The target is a DUF3757 domain-containing protein from Paludibacterium sp.

Target sequence: MVKVKIAWLTASLLTVMTPAWAGSSAHCPAIRDIKVRGMLYSARVDGGGKWLGIADAGSRGRVKTFDRAIIYPTEQPTGKAGDTRRLEDMPARFGKCSYNLEHGSVDLRFKPATQPVVFVSPRATASWQKETGAFDFRYFQCRQADPTACLFVYTD

Starting minibinder: QYFRLIEEMAELLEKVDDEEDVEVVAPELPSMLREIFREDKHAFNYAIDRLEDERDELVDEIEDEETRDRKAKNLSKLFKQLKRDFYERYYA

A model of the two together, with the target as the first chain:
């Protein structure tokens, strides 16, 4: 007769349920996956949600080429003593995926089901260049020929 | 602080249906953006992108093709003017 003490198994589940990070991967939509409805350009997000944008004034036509993607960190490391945080480790908001049309351009916005926190993908850091804009605002730009190379991660 | 300004600006976008509305709304936006910029110059990029998200949602919600295309055209015109005024200061 065995009264098995199965209580040992419950401790293992706690370590699985507290990962330091969990999220989804995404990238700018491939040109062939972009649908056009008048001035409205859209694409599906794997896992749910959409890419959405309206052509700039005077812009029209089919998508021809990818221009770039932009990610905006929501915090800026100061660079002062005691602040050793790296820009790529800061939470961010996805800015846009920009495309050239037959005439003009369109920017697609990343719209998963809920407002995401975004990070540059650790596996694609080389695709993202650090840029300094006006007033020393630092951000990321991805200018790959293939928009799907502009890989990022997000949580929702 | 500036989140309330962004919501107020989004409400103005909702009122734009035709070209005459662009002429009414367009003068209101620059001073509101300047206030956001003065509070936090890093918030400007966030504010513009939030407003573009709201613009796109407003257009996407419209089922009638002719009405949707008209609103898209007028809102794109509005944003072109707004971005021209501020784009070179803090966009890459």
């Amino acid at each position: 007769m065995v009264k098995v003490k199965i209580a040992w198994l419950t401790a293992s589940l706690l370590t699985v349920m507290t990962p330091a990070w969990a999220g989804s991967s995404a990238h700018c939509p491939a040109i062939r996956d972009i649908k056009v409805r008048g001035m409205l350009y859209s694409a599906r997000v794997d896992g749910g949600g959409k890419w959405l944008g309206i052509a700039d004034a005077g812009s029209r036509g089919r998508v021809k080429t990818f221009d770039r993607a932009i990610i905006y960190p929501t915090e800026q490391p100061t660079g002062k003593a005691g602040d050793t945080r790296r820009l790529e480790d800061m939470p961010a908001r996805f800015g846009k995926c920009s495309y050239n049309l037959e005439h003009g351009s369109v920017d697609l916005r990343f719209k998963p089901a809920t407002q995401p926190v975004v990070f540059v993908s650790p596996r694609a850091t080389a695709s993202w260049q650090k840029e300094t804009g006006a007033f020393d605002f630092r951000y990321f730009q991805c200018r790959q020929a293939d928009p799907t190379a502009c890989l990022f991660v997000y949580t929702d | 602080q500036y989140f309330r300004l962004i919501e107020e600006m989004a409400e103005l976008l909702e009122k734009v249906d035709d070209e005459e509305d662009v002429e009414v709304v367009a003068p209101e936006l620059p001073s509101m953006l300047r206030e956001i910029f003065r509070e936090d110059k890093h918030a400007f990029n966030y504010a513009i992108d939030r407003l573009e998200d709201e613009r796109d949602e407003l257009v996407d919600e419209i089922e009638d093709e002719e009405t949707r295309d008209r609103k898209a055209k007028n809102l794109s015109k509005l944003f072109k003017q707004l971005k021209r005024d501020f784009y070179e200061r803090y966009y890459a």

Nothing here rests on binding measurements; every structure and every effect is a computed prediction.

## Candidate 1: Q1S

Q1S gives stronger predicted binding than the starting design. This residue begins the binder chain, in a loop, and neither glutamine nor the smaller serine makes lasting contact with the target, so the contacts do not explain the gain. The mutation is kept, and this candidate becomes the reference, the best design so far.

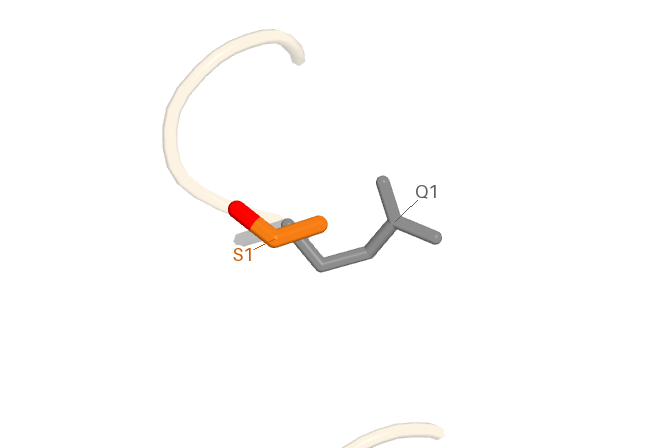
Q1S, with no target residue near enough to draw; close-ups show the old side chain in gray, the new one in orange and target residues in blue. The close-ups each come from a single predicted structure, whose polar contacts are dashed; the discussion ignores those that don't recur across predictions.

## Candidate 2: K73E

With K73E, in helix 4, predicted binding is about the same. The lysine only grazes target M39, while the glutamate rests against it. Elsewhere, binder D49 and K80 lose their packing with target R93 and A57. The position seems to tolerate either charge, and the reference stays.

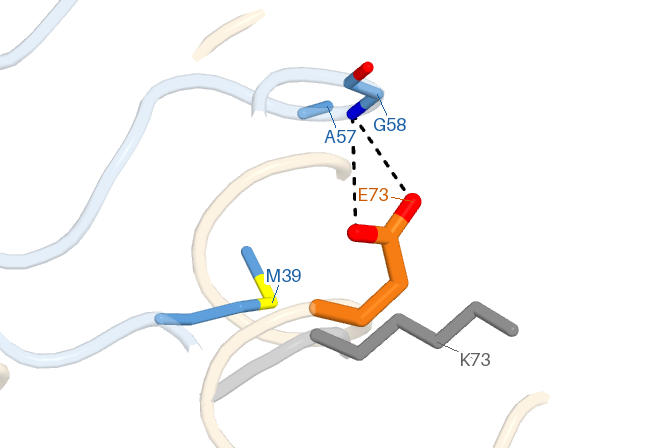
K73E beside target M39, A57 and G58.

## Candidate 3: D49E

D49E, in helix 3, leaves predicted binding essentially unchanged. The aspartate lies against target R93 and forms salt bridges, close pairings of opposite charges, with R93 and R109. Glutamate, one carbon longer, keeps the R109 bridge but trades R93 for contact with target Y72. The exchange appears even and is not adopted.

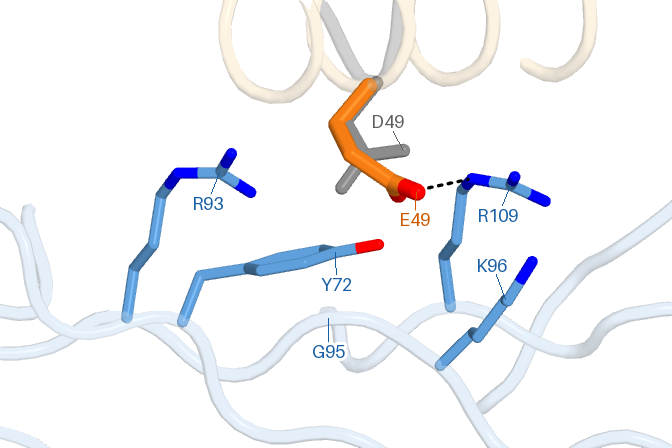
D49E among target Y72, R93, G95, K96 and R109.

## Candidate 4: D60M

Predicted binding is much weaker with D60M. In helix 3, the aspartate touches target L40 and L52 and forms a salt bridge with K50. Methionine retains only L52, and binder D49, E52 and R55 also lose packing contacts. Nearby leucines might seem to invite a hydrophobic side chain, but the charge pairing probably matters more. D60 stays.

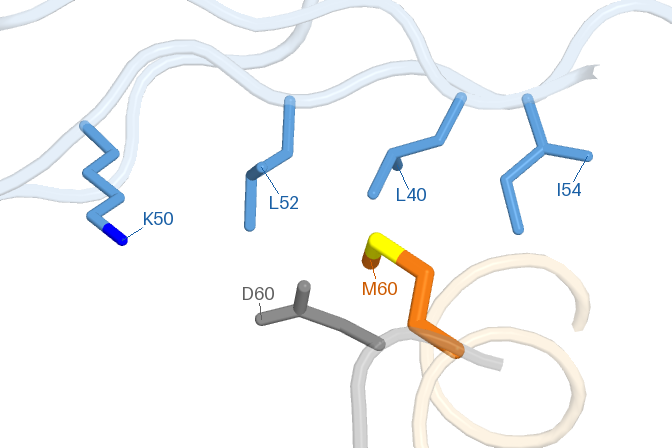
D60M with target L40, K50, L52 and I54.

## Candidate 5: A72K

A72K makes predicted binding far weaker. The helix 4 alanine nestles against target M39 and I54, both hydrophobic. With lysine, the binder cannot be placed on the target reliably, so there are no new contacts to interpret. A long, charged side chain plausibly does not fit where a methyl group did, and the alanine is retained.

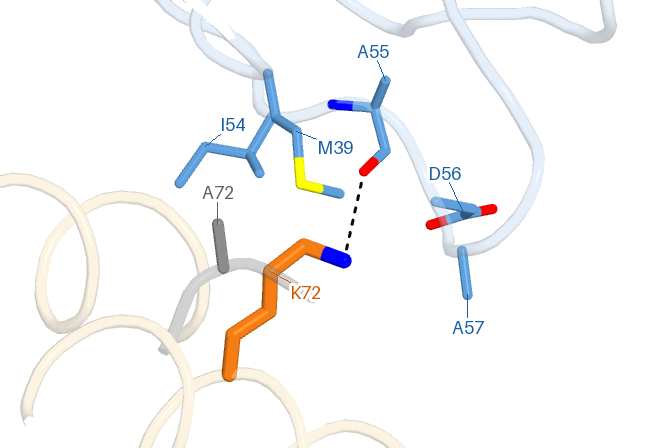
A72K near target M39, I54, A55, D56 and A57.

## Candidate 6: S76V

For S76V, also in helix 4, predicted binding is weaker. The serine hydrogen-bonds to the backbone of target A55 and touches A57. Valine contacts target D56 and A57 but has no hydroxyl to make that bond, a likely reason for the decline. Binder H42 gains contact with target Q76, while binder K41, R55 and K80 lose packing. The reference is unchanged.

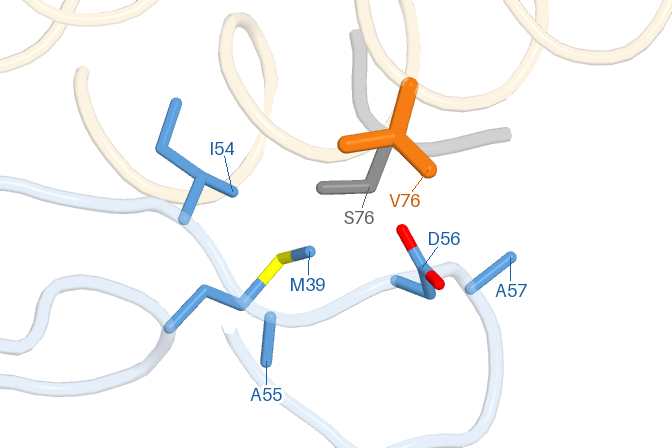
S76V beside target M39 and I54 through A57.

## Candidate 7: E52R

E52R weakens predicted binding sharply. The helix 3 glutamate lies along target R109 and forms a salt bridge with it. Arginine still touches R109, but loses the bridge and brings positive charge close to target K96. Replacing attraction with repulsion probably contributes to the drop, and the mutation is discarded.

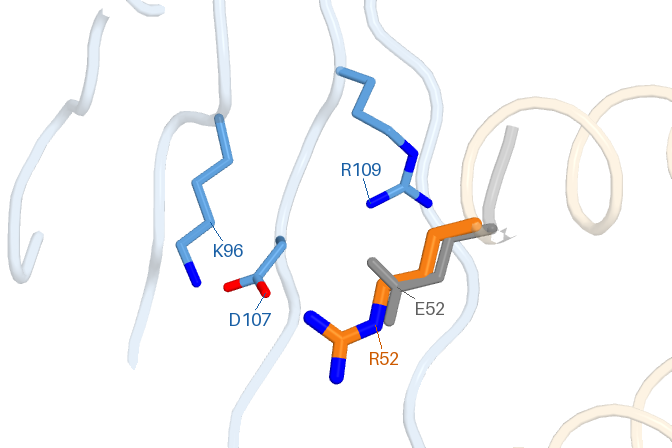
E52R facing target K96, D107 and R109.

## Candidate 8: E52D

Under E52D, predicted binding is much weaker than for the reference. Like glutamate, the aspartate touches target R109 and forms the salt bridge. Elsewhere, binder K80 loses target A57, and binder R55 moves away from the like charge of R109. These contacts do not readily explain so large a loss. Negative charge alone seems insufficient, perhaps because glutamate's reach matters too, and E52 remains.

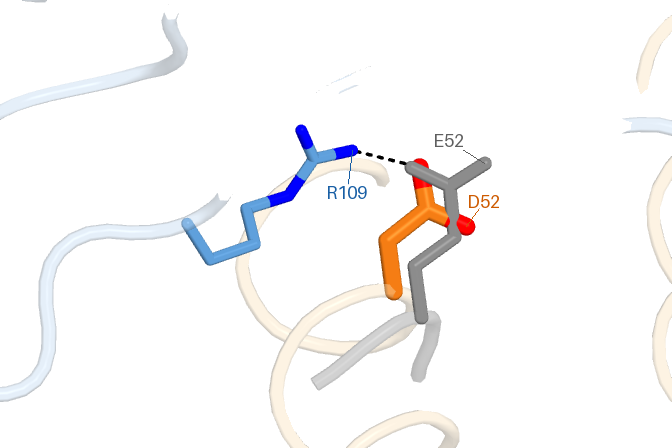
E52D next to target R109.

## Candidate 9: S76D

S76D results in far weaker predicted binding. The aspartate swaps serine's hydrogen bond to the target A55 backbone for one to A57, and it sits against the like charge of target D56. Among other shifts, binder A72 loses target I54. Both valine and aspartate give up the A55 bond, which suggests that it matters, and repulsion may explain why aspartate fares worse. Serine stays.

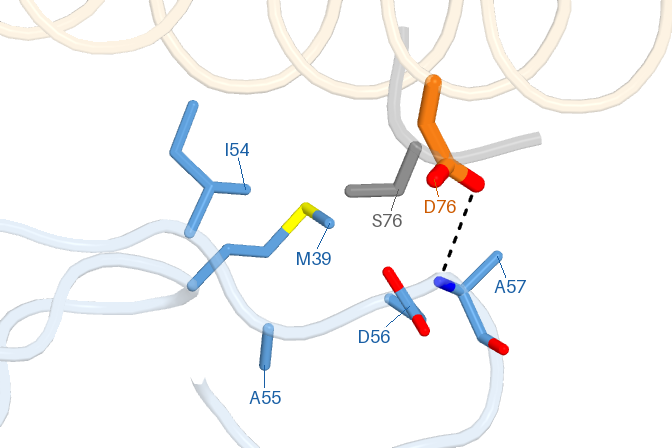
S76D with target M39 and I54 through A57.

## Candidate 10: D56A

Predicted binding falls steeply with D56A. The binder's D56, in helix 3, lies across target strand residues L52, G53 and I54, whereas alanine reaches only L52. Binder D53 also loses its salt bridge with target K111, and binder A72 its contact with I54. Alanine is probably too small to cover this stretch, and it is not carried forward.

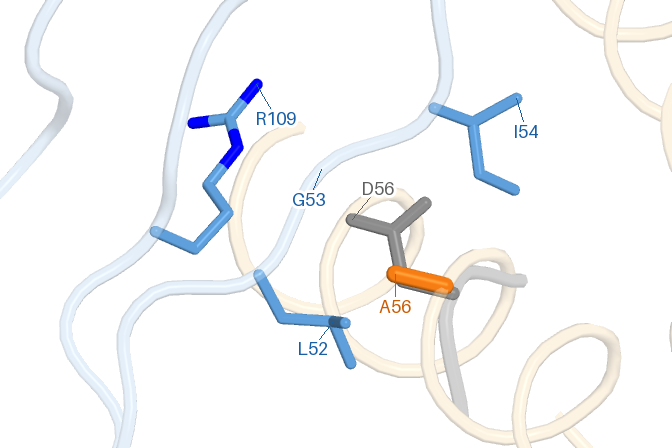
D56A over target L52, G53, I54 and R109.

## Candidate 11: D56Y

D56Y leaves predicted binding much weaker. Tyrosine keeps the aspartate's contacts with target L52, G53 and I54, reaches R109 and hydrogen-bonds to the backbone of D107. However, binder S76 and K80 both lose their packing with target A57. The bulky ring may shift how the binder sits, a reminder that extra contacts need not mean a better fit. The reference stands.

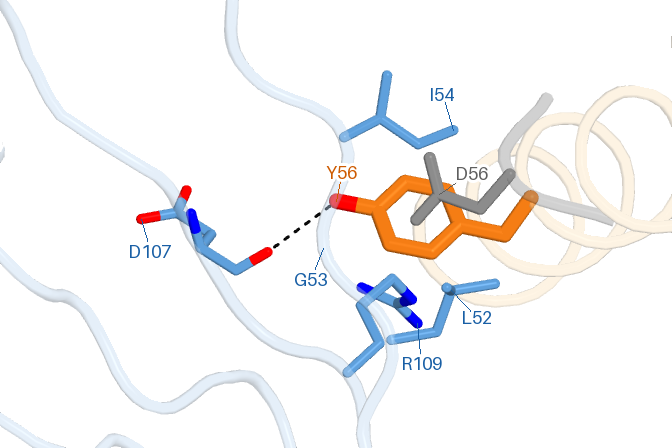
D56Y among target L52, G53, I54, D107 and R109.

## Candidate 12: F86Y

With F86Y, predicted binding is stronger. The mutation adds a hydroxyl in helix 4, where neither ring is in sustained contact with the target, so any effect is presumably indirect. In helix 3, binder F44 now touches target A134, and binder N45 gains backbone-mediated hydrogen bonds with target Y72 and A134. Binder Y46 and D49 let go of target R93. This candidate, carrying Q1S and F86Y, becomes the reference.

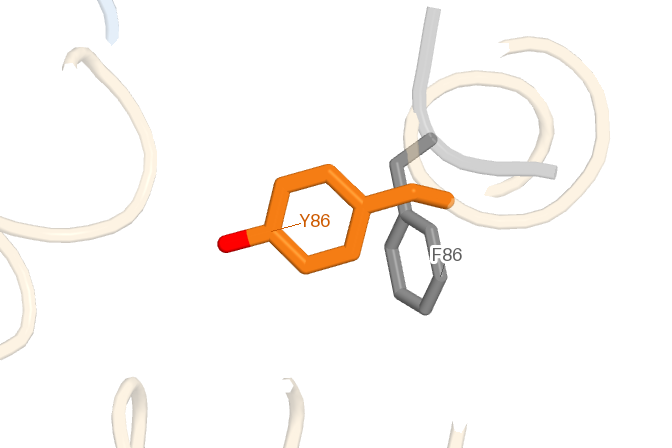
F86Y, with no target residue close enough to appear.

## Candidate 13: H42F

H42F brings far weaker predicted binding. The helix 3 histidine sits against target F135 and F137 and hydrogen-bonds to the backbone of F135. Phenylalanine, lacking ring nitrogens, keeps only the F137 contact. Binder F44 also loses target A134 and F135, and binder N45 its bond with target Y72. Histidine's hydrogen bond may hold this region in place, and H42 is retained.

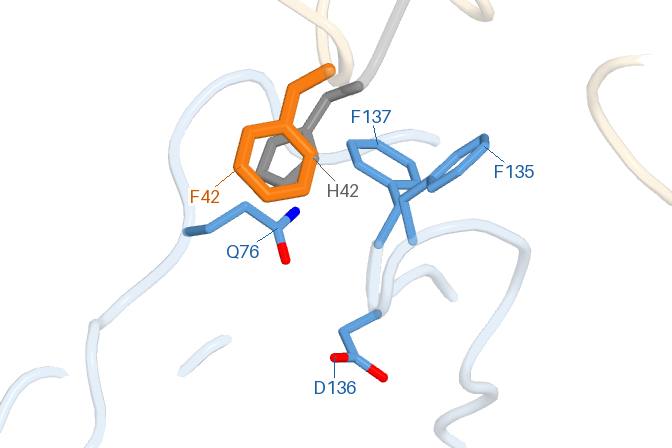
H42F beside target Q76, F135, D136 and F137.

## Candidate 14: D69W

Predicted binding becomes much weaker with D69W. The helix 4 aspartate merely brushes target G38 and M39, while tryptophan presses against both. Farther away, binder F37, H42 and F44 lose interactions with target A134 or F135. One reading is that the large ring tilts the binder, gaining local contact at the expense of another patch. The mutation is dropped.

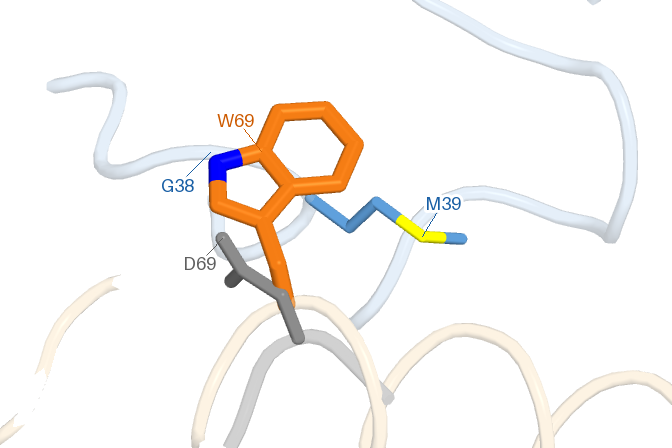
D69W at target G38 and M39.

## Candidate 15: D56N

D56N makes little difference to predicted binding. In the current reference, binder D56 covers target L52, G53 and I54 and also forms a salt bridge with R109. Asparagine preserves the coverage and replaces the bridge with a hydrogen bond to the L52 backbone, though binder F44 and N45 lose some contacts. Taken with alanine and tyrosine, this suggests that size and shape count for more than charge here. The reference keeps D56.

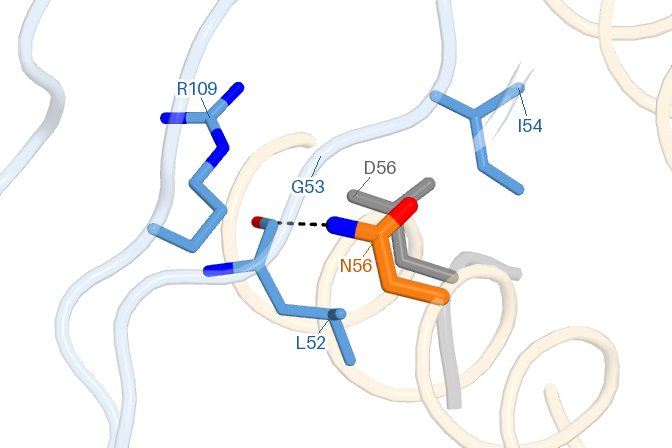
D56N with target L52, G53, I54 and R109.

## Candidate 16: R50E

R50E makes predicted binding stronger. The helix 3 arginine sits near target R93, positive beside positive. Glutamate instead settles against R93 and forms a salt bridge. Turning repulsion into attraction likely outweighs the accompanying losses, binder V59's contact with target L40 and binder D60's bridge with target R37. R50E joins Q1S and F86Y in the new reference.

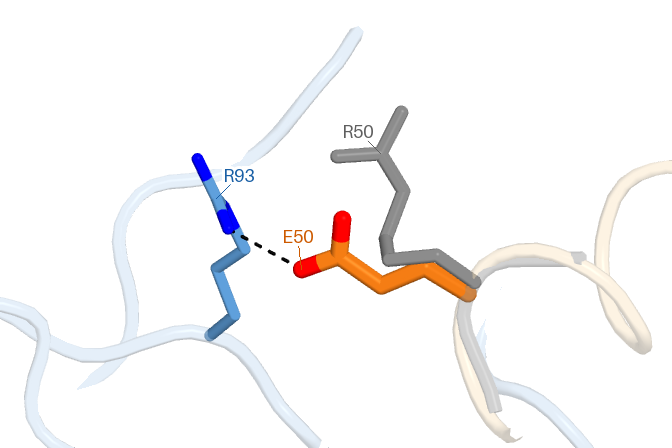
R50E facing target R93.

## Candidate 17: H42Y

With H42Y, predicted binding is far weaker. Tyrosine preserves the histidine's contacts with target Q76 and F137 but loses both the packing and the backbone hydrogen bond at F135. Binder D60 regains its bridge with target R37, apparently to little avail. Phenylalanine lost the same F135 interactions, so histidine's smaller, polar ring seems particularly suited here. The reference is unchanged.

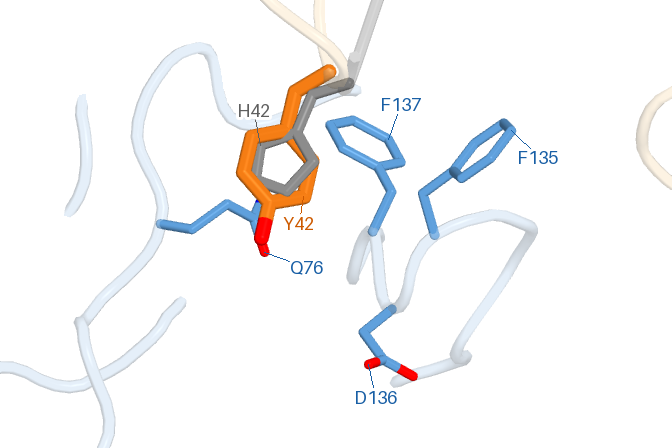
H42Y near target Q76, F135, D136 and F137.

## The final design

The best design overall is candidate 16, combining Q1S, R50E and F86Y. Its predicted binding is much stronger than the starting design's, and its interface is modelled with confidence.

Final sequence: SYFRLIEEMAELLEKVDDEEDVEVVAPELPSMLREIFREDKHAFNYAIDELEDERDELVDEIEDEETRDRKAKNLSKLFKQLKRDYYERYYA

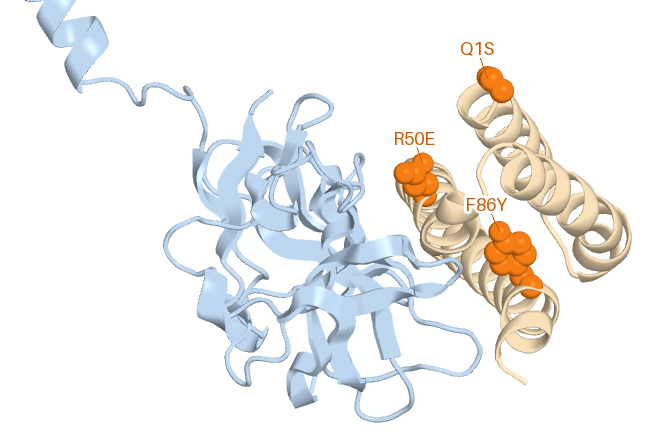
The final complex, with the target in pale blue, the binder in pale orange and side chains that differ from the start as orange spheres.

## What this target wants

The predictions favor an acidic face on binder helix 3, opposite the target's basic strand residues. D49 pairs with target K96 and R109, E50 with R93, E52 with R109, D53 and E57 with K111, and D60 with K50. Position 49 accepts either acid, whereas position 52 favors glutamate specifically. Binder position 56 suits a compact polar residue, aspartate or asparagine, lying across target L52 through I54.

At the patch formed by target A134, F135 and F137, the predictions favor binder H42 with its hydrogen bond to the target backbone. Binder F37, K41, F44, N45, Y46 and Y90 also contact this patch, though they were not varied. On helix 4, small residues appear to fit best: A72 against target M39 and I54, and S76 bonded to the backbone of target A55. Binder S1 and Y86 are favored without steady target contact.

The predictions argue against arginine at binder positions 50 and 52, methionine at 60, and valine or aspartate at 76. They also disfavor shrinking position 56 to alanine, or adding bulk at 42, 56, 69 or 72, even where the larger side chain touches more of the target.